# A nanobody against a bacterial methylated-DNA-[protein]-cysteine S-methyltransferase

Target sequence: MVTMAGSPSTPAHRIPEYADRVLAATERIPAGRVMTYGDIAAQLGEGGPRQVGRVMALWGGAVPWWRVIRADGRLLPGHEHRALAHYRAEGTPLRDAAAQGEPPRVDLRRARWEGPVTD

Starting nanobody sequence: QGQLVESGGGLVQPGGSLRLSCADAGDIFSINPMAWYRQAPGKERELVARIFFLGIARYADFVKGRFTISRDNAKSTLYLQMNSLKPEDTAMYYCARSTGIFSDGDGLYWGQGTRVTVSA

Co-folded model of the target and the binder:
Amino acid sequence: MVTMAGSPSTPAHRIPEYADRVLAATERIPAGRVMTYGDIAAQLGEGGPRQVGRVMALWGGAVPWWRVIRADGRLLPGHEHRALAHYRAEGTPLRDAAAQGEPPRVDLRRARWEGPVTD
Amino acid sequence: QGQLVESGGGLVQPGGSLRLSCADAGDIFSINPMAWYRQAPGKERELVARIFFLGIARYADFVKGRFTISRDNAKSTLYLQMNSLKPEDTAMYYCARSTGIFSDGDGLYWGQGTRVTVSA
């Protein structure tokens, strides 16, 4: 069991339950759409973007991790090539970087998913 | 060591069953989320089933209730029970352990695979 050192809002004995909720929420994001770390936290009603990011850092490989992004649309640092391959395969809207030589960003205006809709 | 070793593949007739096993030798986090993927000749690897920390299972749509993923934490072993096998299930089947998104290998640690052949 993973303890939540440095994360006082989630007790250590609840980490598996919280991690499962974050990963399950990530898995539901449709191809071509994204959510921010904060969006996931808001959908769950528990934790914040930092706690979501920690789960993704530790176990995000099992789910479409590239669909959870920063609010500014920046690609995962050090892994931009991996993320771009997924976005291009899924048709995720991108926008040009502000500076030459930087990778493109996800266009949140077009790509952001608002979560499961009410019936 | 952290190696994943799959076994249980083989040749089976349509409608038959196989049980795949994946031993996670040397794993210090035996409760990590894990998955089975498959790759048919000329196709990309695709998810078959995933199991999370609390044993919640998710399945690809093509499974349609025919496969069951499970794990035995005492033996550090992941299983895939495959029933009602069809020729289109022919593939190499891979066990994968979830890692962090910053690790090499696209956030998954892969086994070497076990071959399943379903021939009419």

The site on this methyltransferase is mostly helical. One stretch, from P16 to E27, mixes acidic and nonpolar side chains. A second, from M56 to W65, includes the small residues G60, G61 and A62, and a third runs from L76 to H86.

The binder is a 120-residue nanobody (VHH) whose binding loops are called CDR1, CDR2 and CDR3. Both chains are numbered sequentially, without an antibody numbering scheme. Every structure and binding outcome here is computed, and none is measured. Each variant is built on the best design so far, called the working design, and compared with it.

## The CDR2 and CDR3 loops

Carrying F53L and S98A, the binder is predicted to bind far better than the starting sequence. The start cannot be placed on the target with confidence, so there are no old contacts to compare. In the variant, L53 in CDR2 rests against target P16 and W59, and its backbone hydrogen-bonds to target D20. A98 in CDR3 sits against target A62.

Leucine plausibly suits the nonpolar rings of proline and tryptophan, while alanine offers a methyl group to another methyl group. Because the edits arrive together, neither can take the credit alone. Both enter the working design.

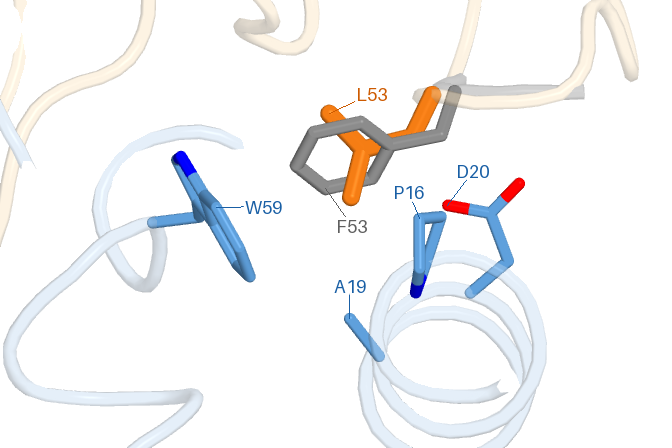
F53L is shown beside target P16, A19, D20 and W59, with the old side chain in gray, the new one in orange and the target's residues in blue. Only one of the repeated predictions is pictured each time, with dashes for its possible hydrogen bonds; some don't hold up in repeat predictions, and the text doesn't count them.

For the D106S variant, the computed result is a loss of binding relative to the working design. D106 in CDR3 forms a salt bridge with target R82, hydrogen-bonds to target W65 and H86, and also lies against W65. Serine only grazes R82. Shorter and uncharged, it probably cannot serve this cluster as a carboxylate does, and a new contact between binder L53 and target D20 does not make up the difference. D106 stays.

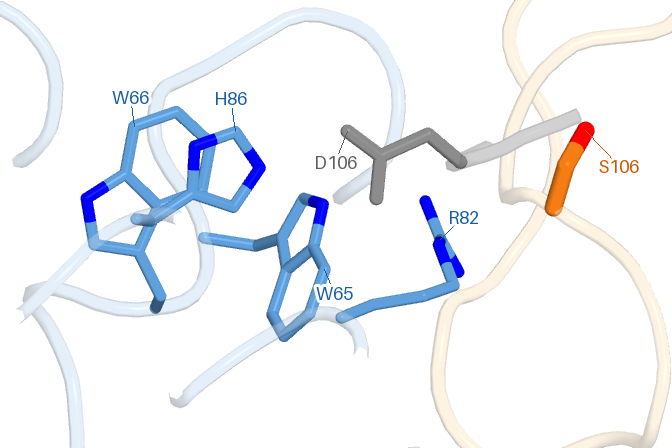
D106S is shown with target W65, W66, R82 and H86.

Should R58Y be adopted, the target is expected to be held about as tightly as before. R58 in CDR2 lies against target E27 and forms a salt bridge with it, whereas tyrosine only brushes target A24. Giving up this charge pair has little apparent cost, which suggests that it adds little net stability. The working design keeps R58.

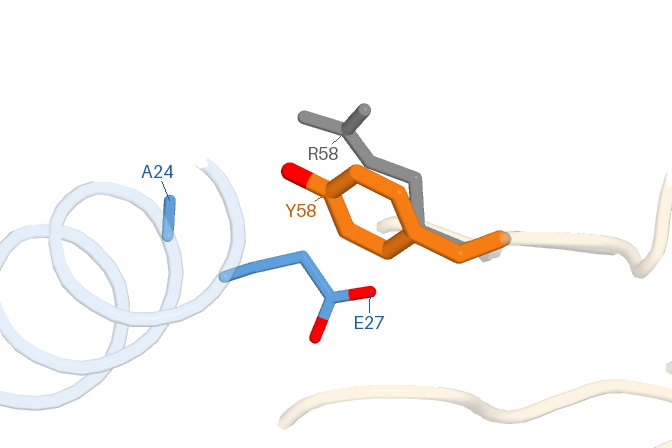
R58Y is shown near target A24 and E27.

For D104E, the prediction in short is better binding. Neither aspartate nor glutamate at this CDR3 position keeps up a contact with the target. The edit preserves the negative charge and lengthens the side chain by a methylene group, but the contacts do not explain the gain. E104 is carried forward.

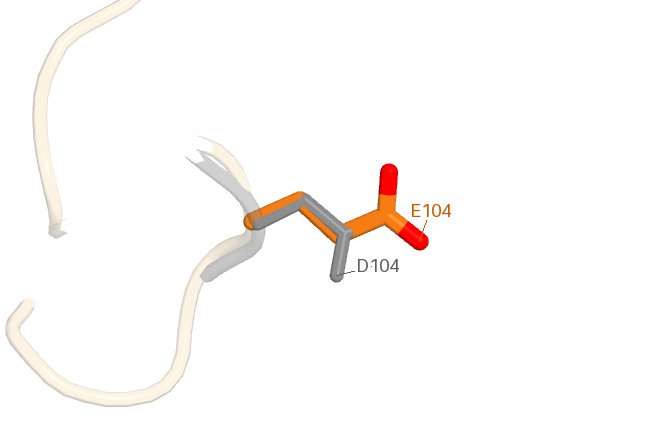
D104E is shown with no target residue close enough to be drawn.

Relative to the working design, R58K makes the nanobody a better binder in the model. Arginine's salt bridge to target E27 gives way to a glancing contact from lysine, and binder L54 now settles against target D20. As with tyrosine, the bridge from position 58 looks dispensable. The benefit may come from a small adjustment elsewhere in CDR2, and K58 joins the working design.

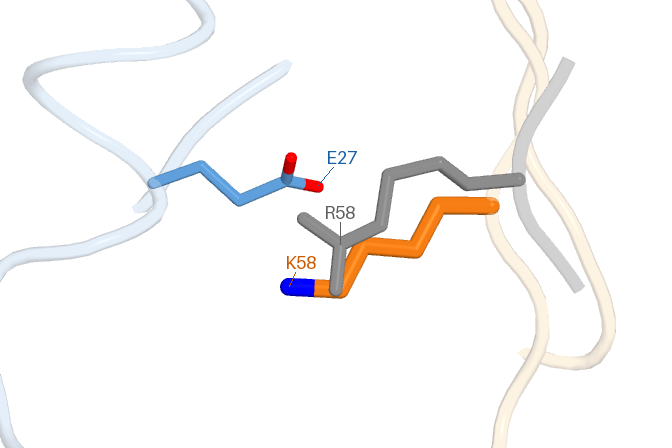
R58K is shown beside target E27.

For L54S, the predicted verdict on binding is strongly unfavorable. L54 in CDR2 lies across target P16, E17 and D20. Serine keeps the backbone hydrogen bond to D20 and adds a side-chain one, but packs only against E17. Binder F52 also loses target L23 and A24, and binder P33 loses target A62.

CDR3 picks up contacts, with I101, S103 and L108 reaching target A57, R82 and A62 respectively, but these do not compensate. Even beside acidic residues, the surface that leucine covers seems to be worth more than an added hydrogen bond. L54 is retained.

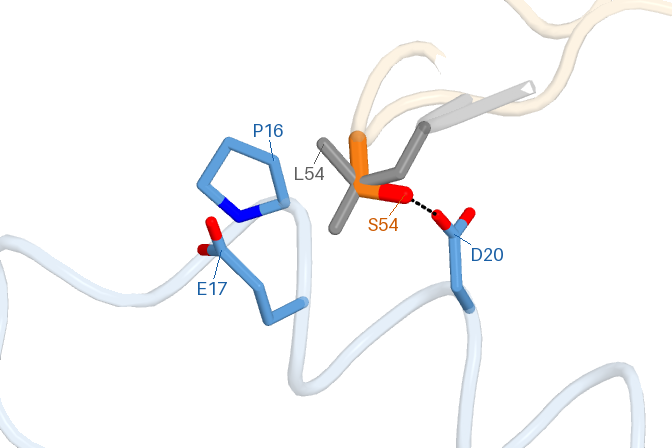
L54S is shown with target P16, E17 and D20.

## The CDR3 backbone along target M56 to G61

With T99P, the binder's modelled binding is severely impaired. The backbone of T99 hydrogen-bonds to the backbone of target G60 and G61, while proline makes only slight contact with G61. Binder I101 also loses its backbone bond to target M56, D106 its hydrogen bond to target W65, and L54 its packing against target D20. New contacts appear from binder I31 to target W59 and from binder I56 to target D20.

Proline has no amide hydrogen to donate and restricts the shape of the chain, and either property could upset this backbone pairing. T99 stays.

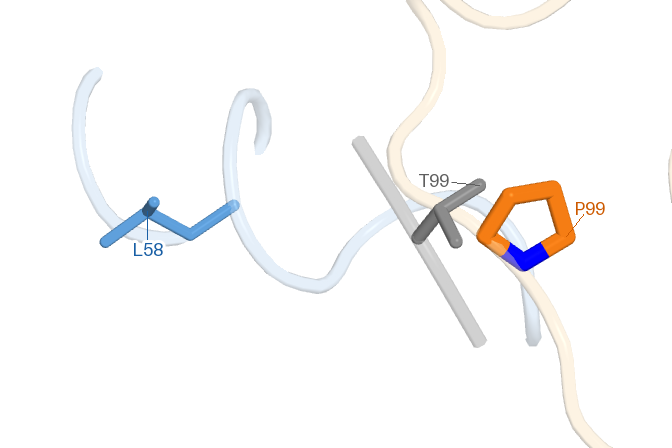
T99P is shown near target L58.

The G100L variant shows a large loss in predicted binding. G100 makes a backbone-to-backbone hydrogen bond with target L58. Leucine replaces that bond with packing against the same residue, and the neighboring backbone bonds go too, from T99 to target G60 and G61 and from I101 to target M56. Glycine, having no side chain, probably lets the chains approach closely enough to pair. The edit is dropped.

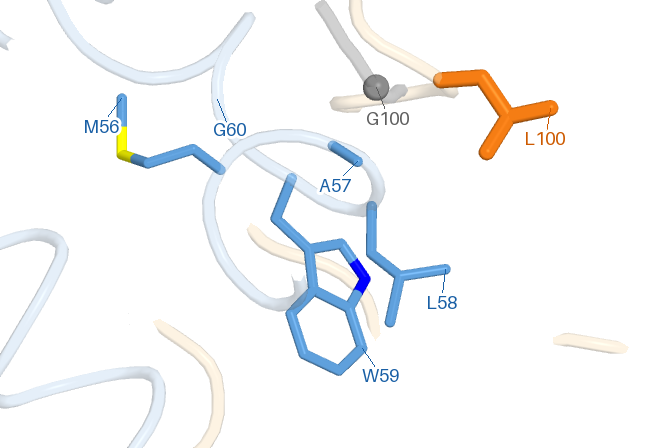
G100L is shown against target M56, A57, L58, W59 and G60.

## CDR2 at the surface around target L23

If F52I is adopted, the target is predicted to be held far more weakly. F52 nestles against target D20, L23, A24 and V63, bridging two stretches of the site. With isoleucine, the binder has no reliable placement, so its new contacts cannot be read. Nonpolar character alone appears insufficient here, and the reach and flat shape of the ring may be what matters. F52 remains.

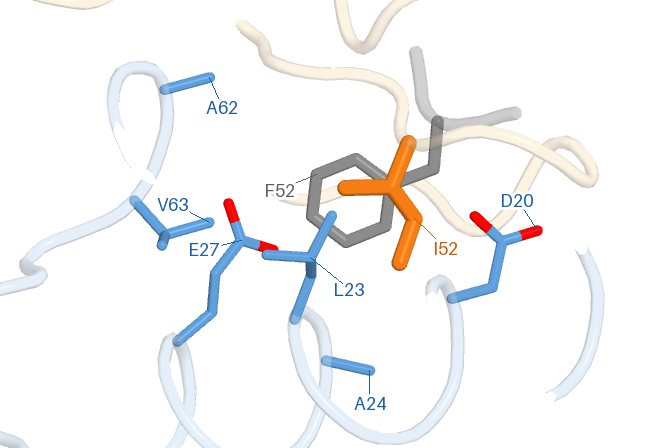
F52I is shown among target D20, L23, A24, E27, A62 and V63.

For F52G, the short version is that much worse binding is expected. Where the ring spans the surface from target D20 to V63, glycine only skims D20. Binder L54 also loses its packing against D20, although binder I31 gains a backbone hydrogen bond to target W59. Removing the side chain presumably leaves the nonpolar patch uncovered, and the working design again keeps F52.

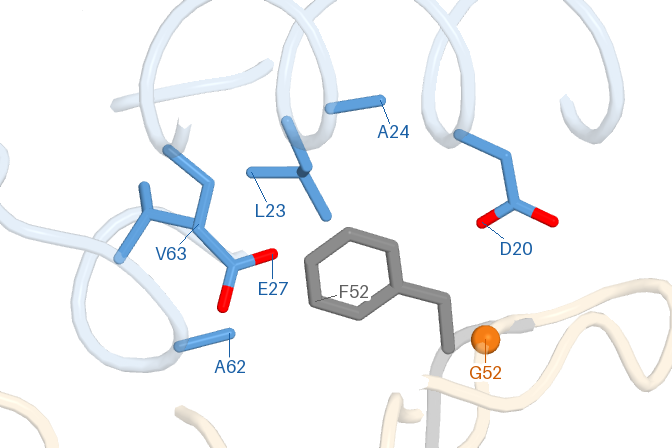
F52G is shown among target D20, L23, A24, E27, A62 and V63.

## Side chains facing target W59, A62, L76 and E27

Together, L53N and F102L make the nanobody a far poorer binder in the prediction. N53 keeps the backbone bond to target D20 and adds a hydrogen bond and packing there, but gives up leucine's contacts with target P16 and W59. In CDR3, F102 lies against target L76 and H79, whereas L102 reaches only L76.

Binder P33 also loses target A62, and the backbone bonds from T99 to target G60 and from I101 to target M56 disappear. Each edit gives up packing that may matter, but their effects cannot be separated. Neither is kept.

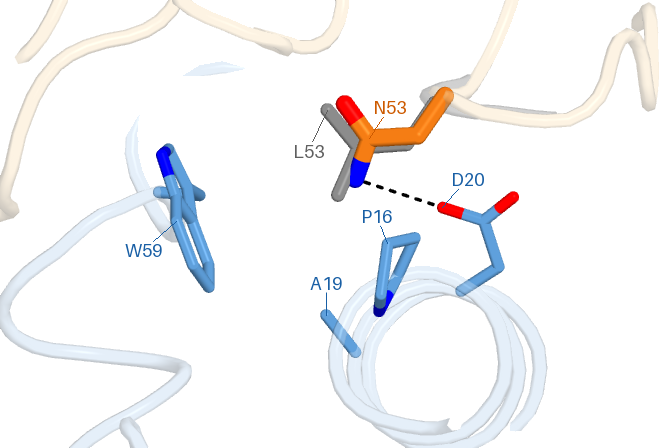
L53N is shown with target P16, A19, D20 and W59.

For A98I with F102K, the computed binding verdict is heavily unfavorable. I98 touches target G61 as well as alanine's partner, A62. K102 loses the ring's contacts with target L76 and H79 and instead makes a backbone hydrogen bond to target R82. Binder T99 loses its bond to target G60, and I101 loses its bond to and packing against target M56. In exchange, I101 meets target H79 and I31 bonds to target W59.

Extra bulk at 98 could displace the loop, or a charge at 102 could be ill-suited to the surface around L76. This variant cannot distinguish the two, and both edits are discarded.

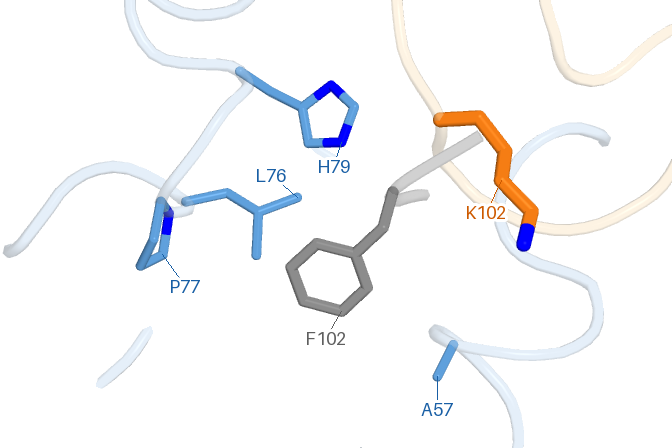
F102K is shown with target A57, L76, P77 and H79.

Carrying R50S, the binder is greatly impaired in predicted binding. R50 in CDR2 forms a salt bridge with target E27, which serine scarcely reaches, and binder L54 loses its packing against target D20. With K58 only grazing E27, the edit probably leaves that carboxylate without a close positive partner. The contrast with position 58 suggests that salt bridges to the same residue need not be equally valuable. R50 stays.

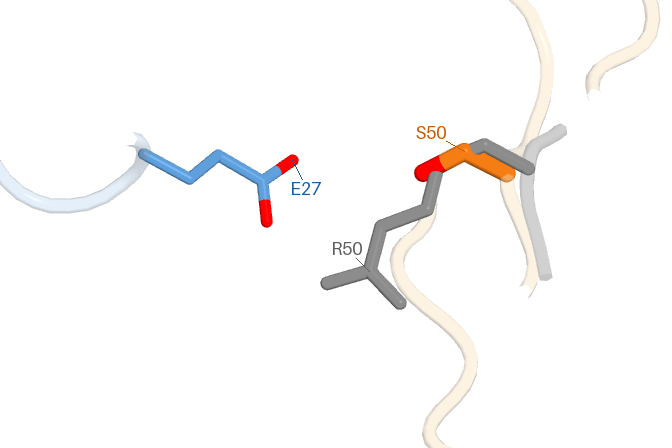
R50S is shown beside target E27.

## CDR3 against target L58 to A62

For the A98K variant, the modelled result is a large loss of binding. A98 fits against target A62, but with lysine the complex has no dependable predicted arrangement. A long, charged side chain is probably hard to accommodate right beside the paired backbones, though there are no new contacts to confirm this. The working design keeps A98.

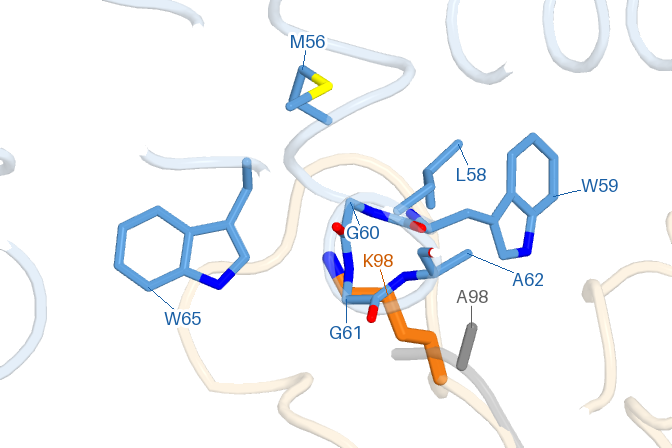
A98K is laid onto the earlier design's pose, with target residues including G60, G61, A62 and W65.

Should G100E and G107A be adopted, the target is expected to be held far more weakly. In the working design, G100 bonds to the backbone of target L58, and G107 lightly touches target G61 and R82. The variant cannot be positioned with confidence. Crowding at 100 would agree with the leucine result, but the added charge or the methyl group at 107 could also contribute. Both glycines stay.

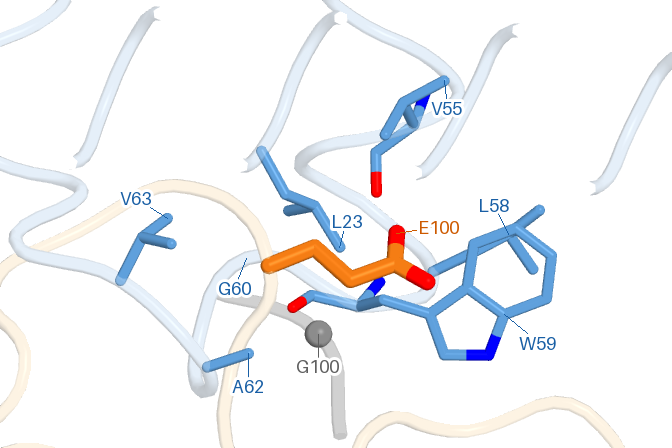
G100E is laid onto the earlier design's pose, with target residues including L23, V55, L58, W59 and V63.

For G100A, the prediction is much worse binding. Alanine loses glycine's backbone bond to target L58 and makes only faint contact with target A57 and L58. Binder T99 loses its bond to target G60, and I101 no longer bonds to or packs against target M56. Even a methyl group seems too much, which suggests that this position depends on glycine's small size or its unusual backbone freedom. G100 is retained.

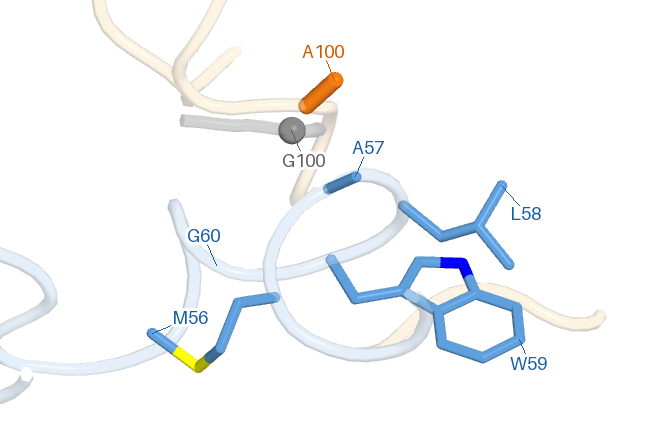
G100A is shown against target M56, A57, L58, W59 and G60.

## The whole interface

The best design overall carries F53L, R58K, S98A and D104E. It is predicted to bind far better than the start, and its interface is modelled with confidence.

Final sequence: QGQLVESGGGLVQPGGSLRLSCADAGDIFSINPMAWYRQAPGKERELVARIFLLGIAKYADFVKGRFTISRDNAKSTLYLQMNSLKPEDTAMYYCARATGIFSEGDGLYWGQGTRVTVSA

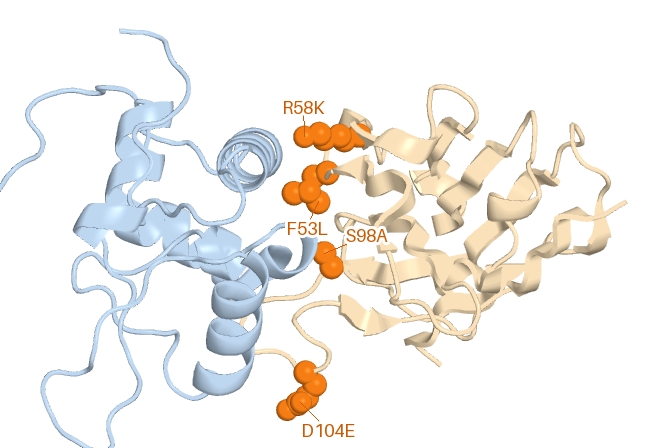
The final complex is shown with the target in pale blue, the binder in pale orange and the side chains that differ from the start as orange spheres.

In CDR2, the predictions favor nonpolar coverage next to a charge pair. That means an aromatic ring at 52 against target L23, A24 and V63, leucine at 54 across target P16, E17 and D20, and arginine at 50 facing target E27. Leucine at 53, against target P16 and W59, also looks favorable, although it is only ever changed alongside another position.

In CDR3, they favor a backbone that pairs closely with the target from M56 to G61, with a small residue at 98, threonine rather than proline at 99, and glycine at 100. A carboxylate at 106 suits target W65, R82 and H86. Binder I101 and F102 cover the area around target L76, while P33 in CDR1 and L108 add packing, though no variant isolates these side chains. K58 and E104 are preferred for reasons that their own contacts do not reveal.

The predictions argue against crowding the paired backbones, replacing the ring at 52, removing the charges at 50 or 106, or trading leucine's packing in CDR2 for an extra hydrogen bond.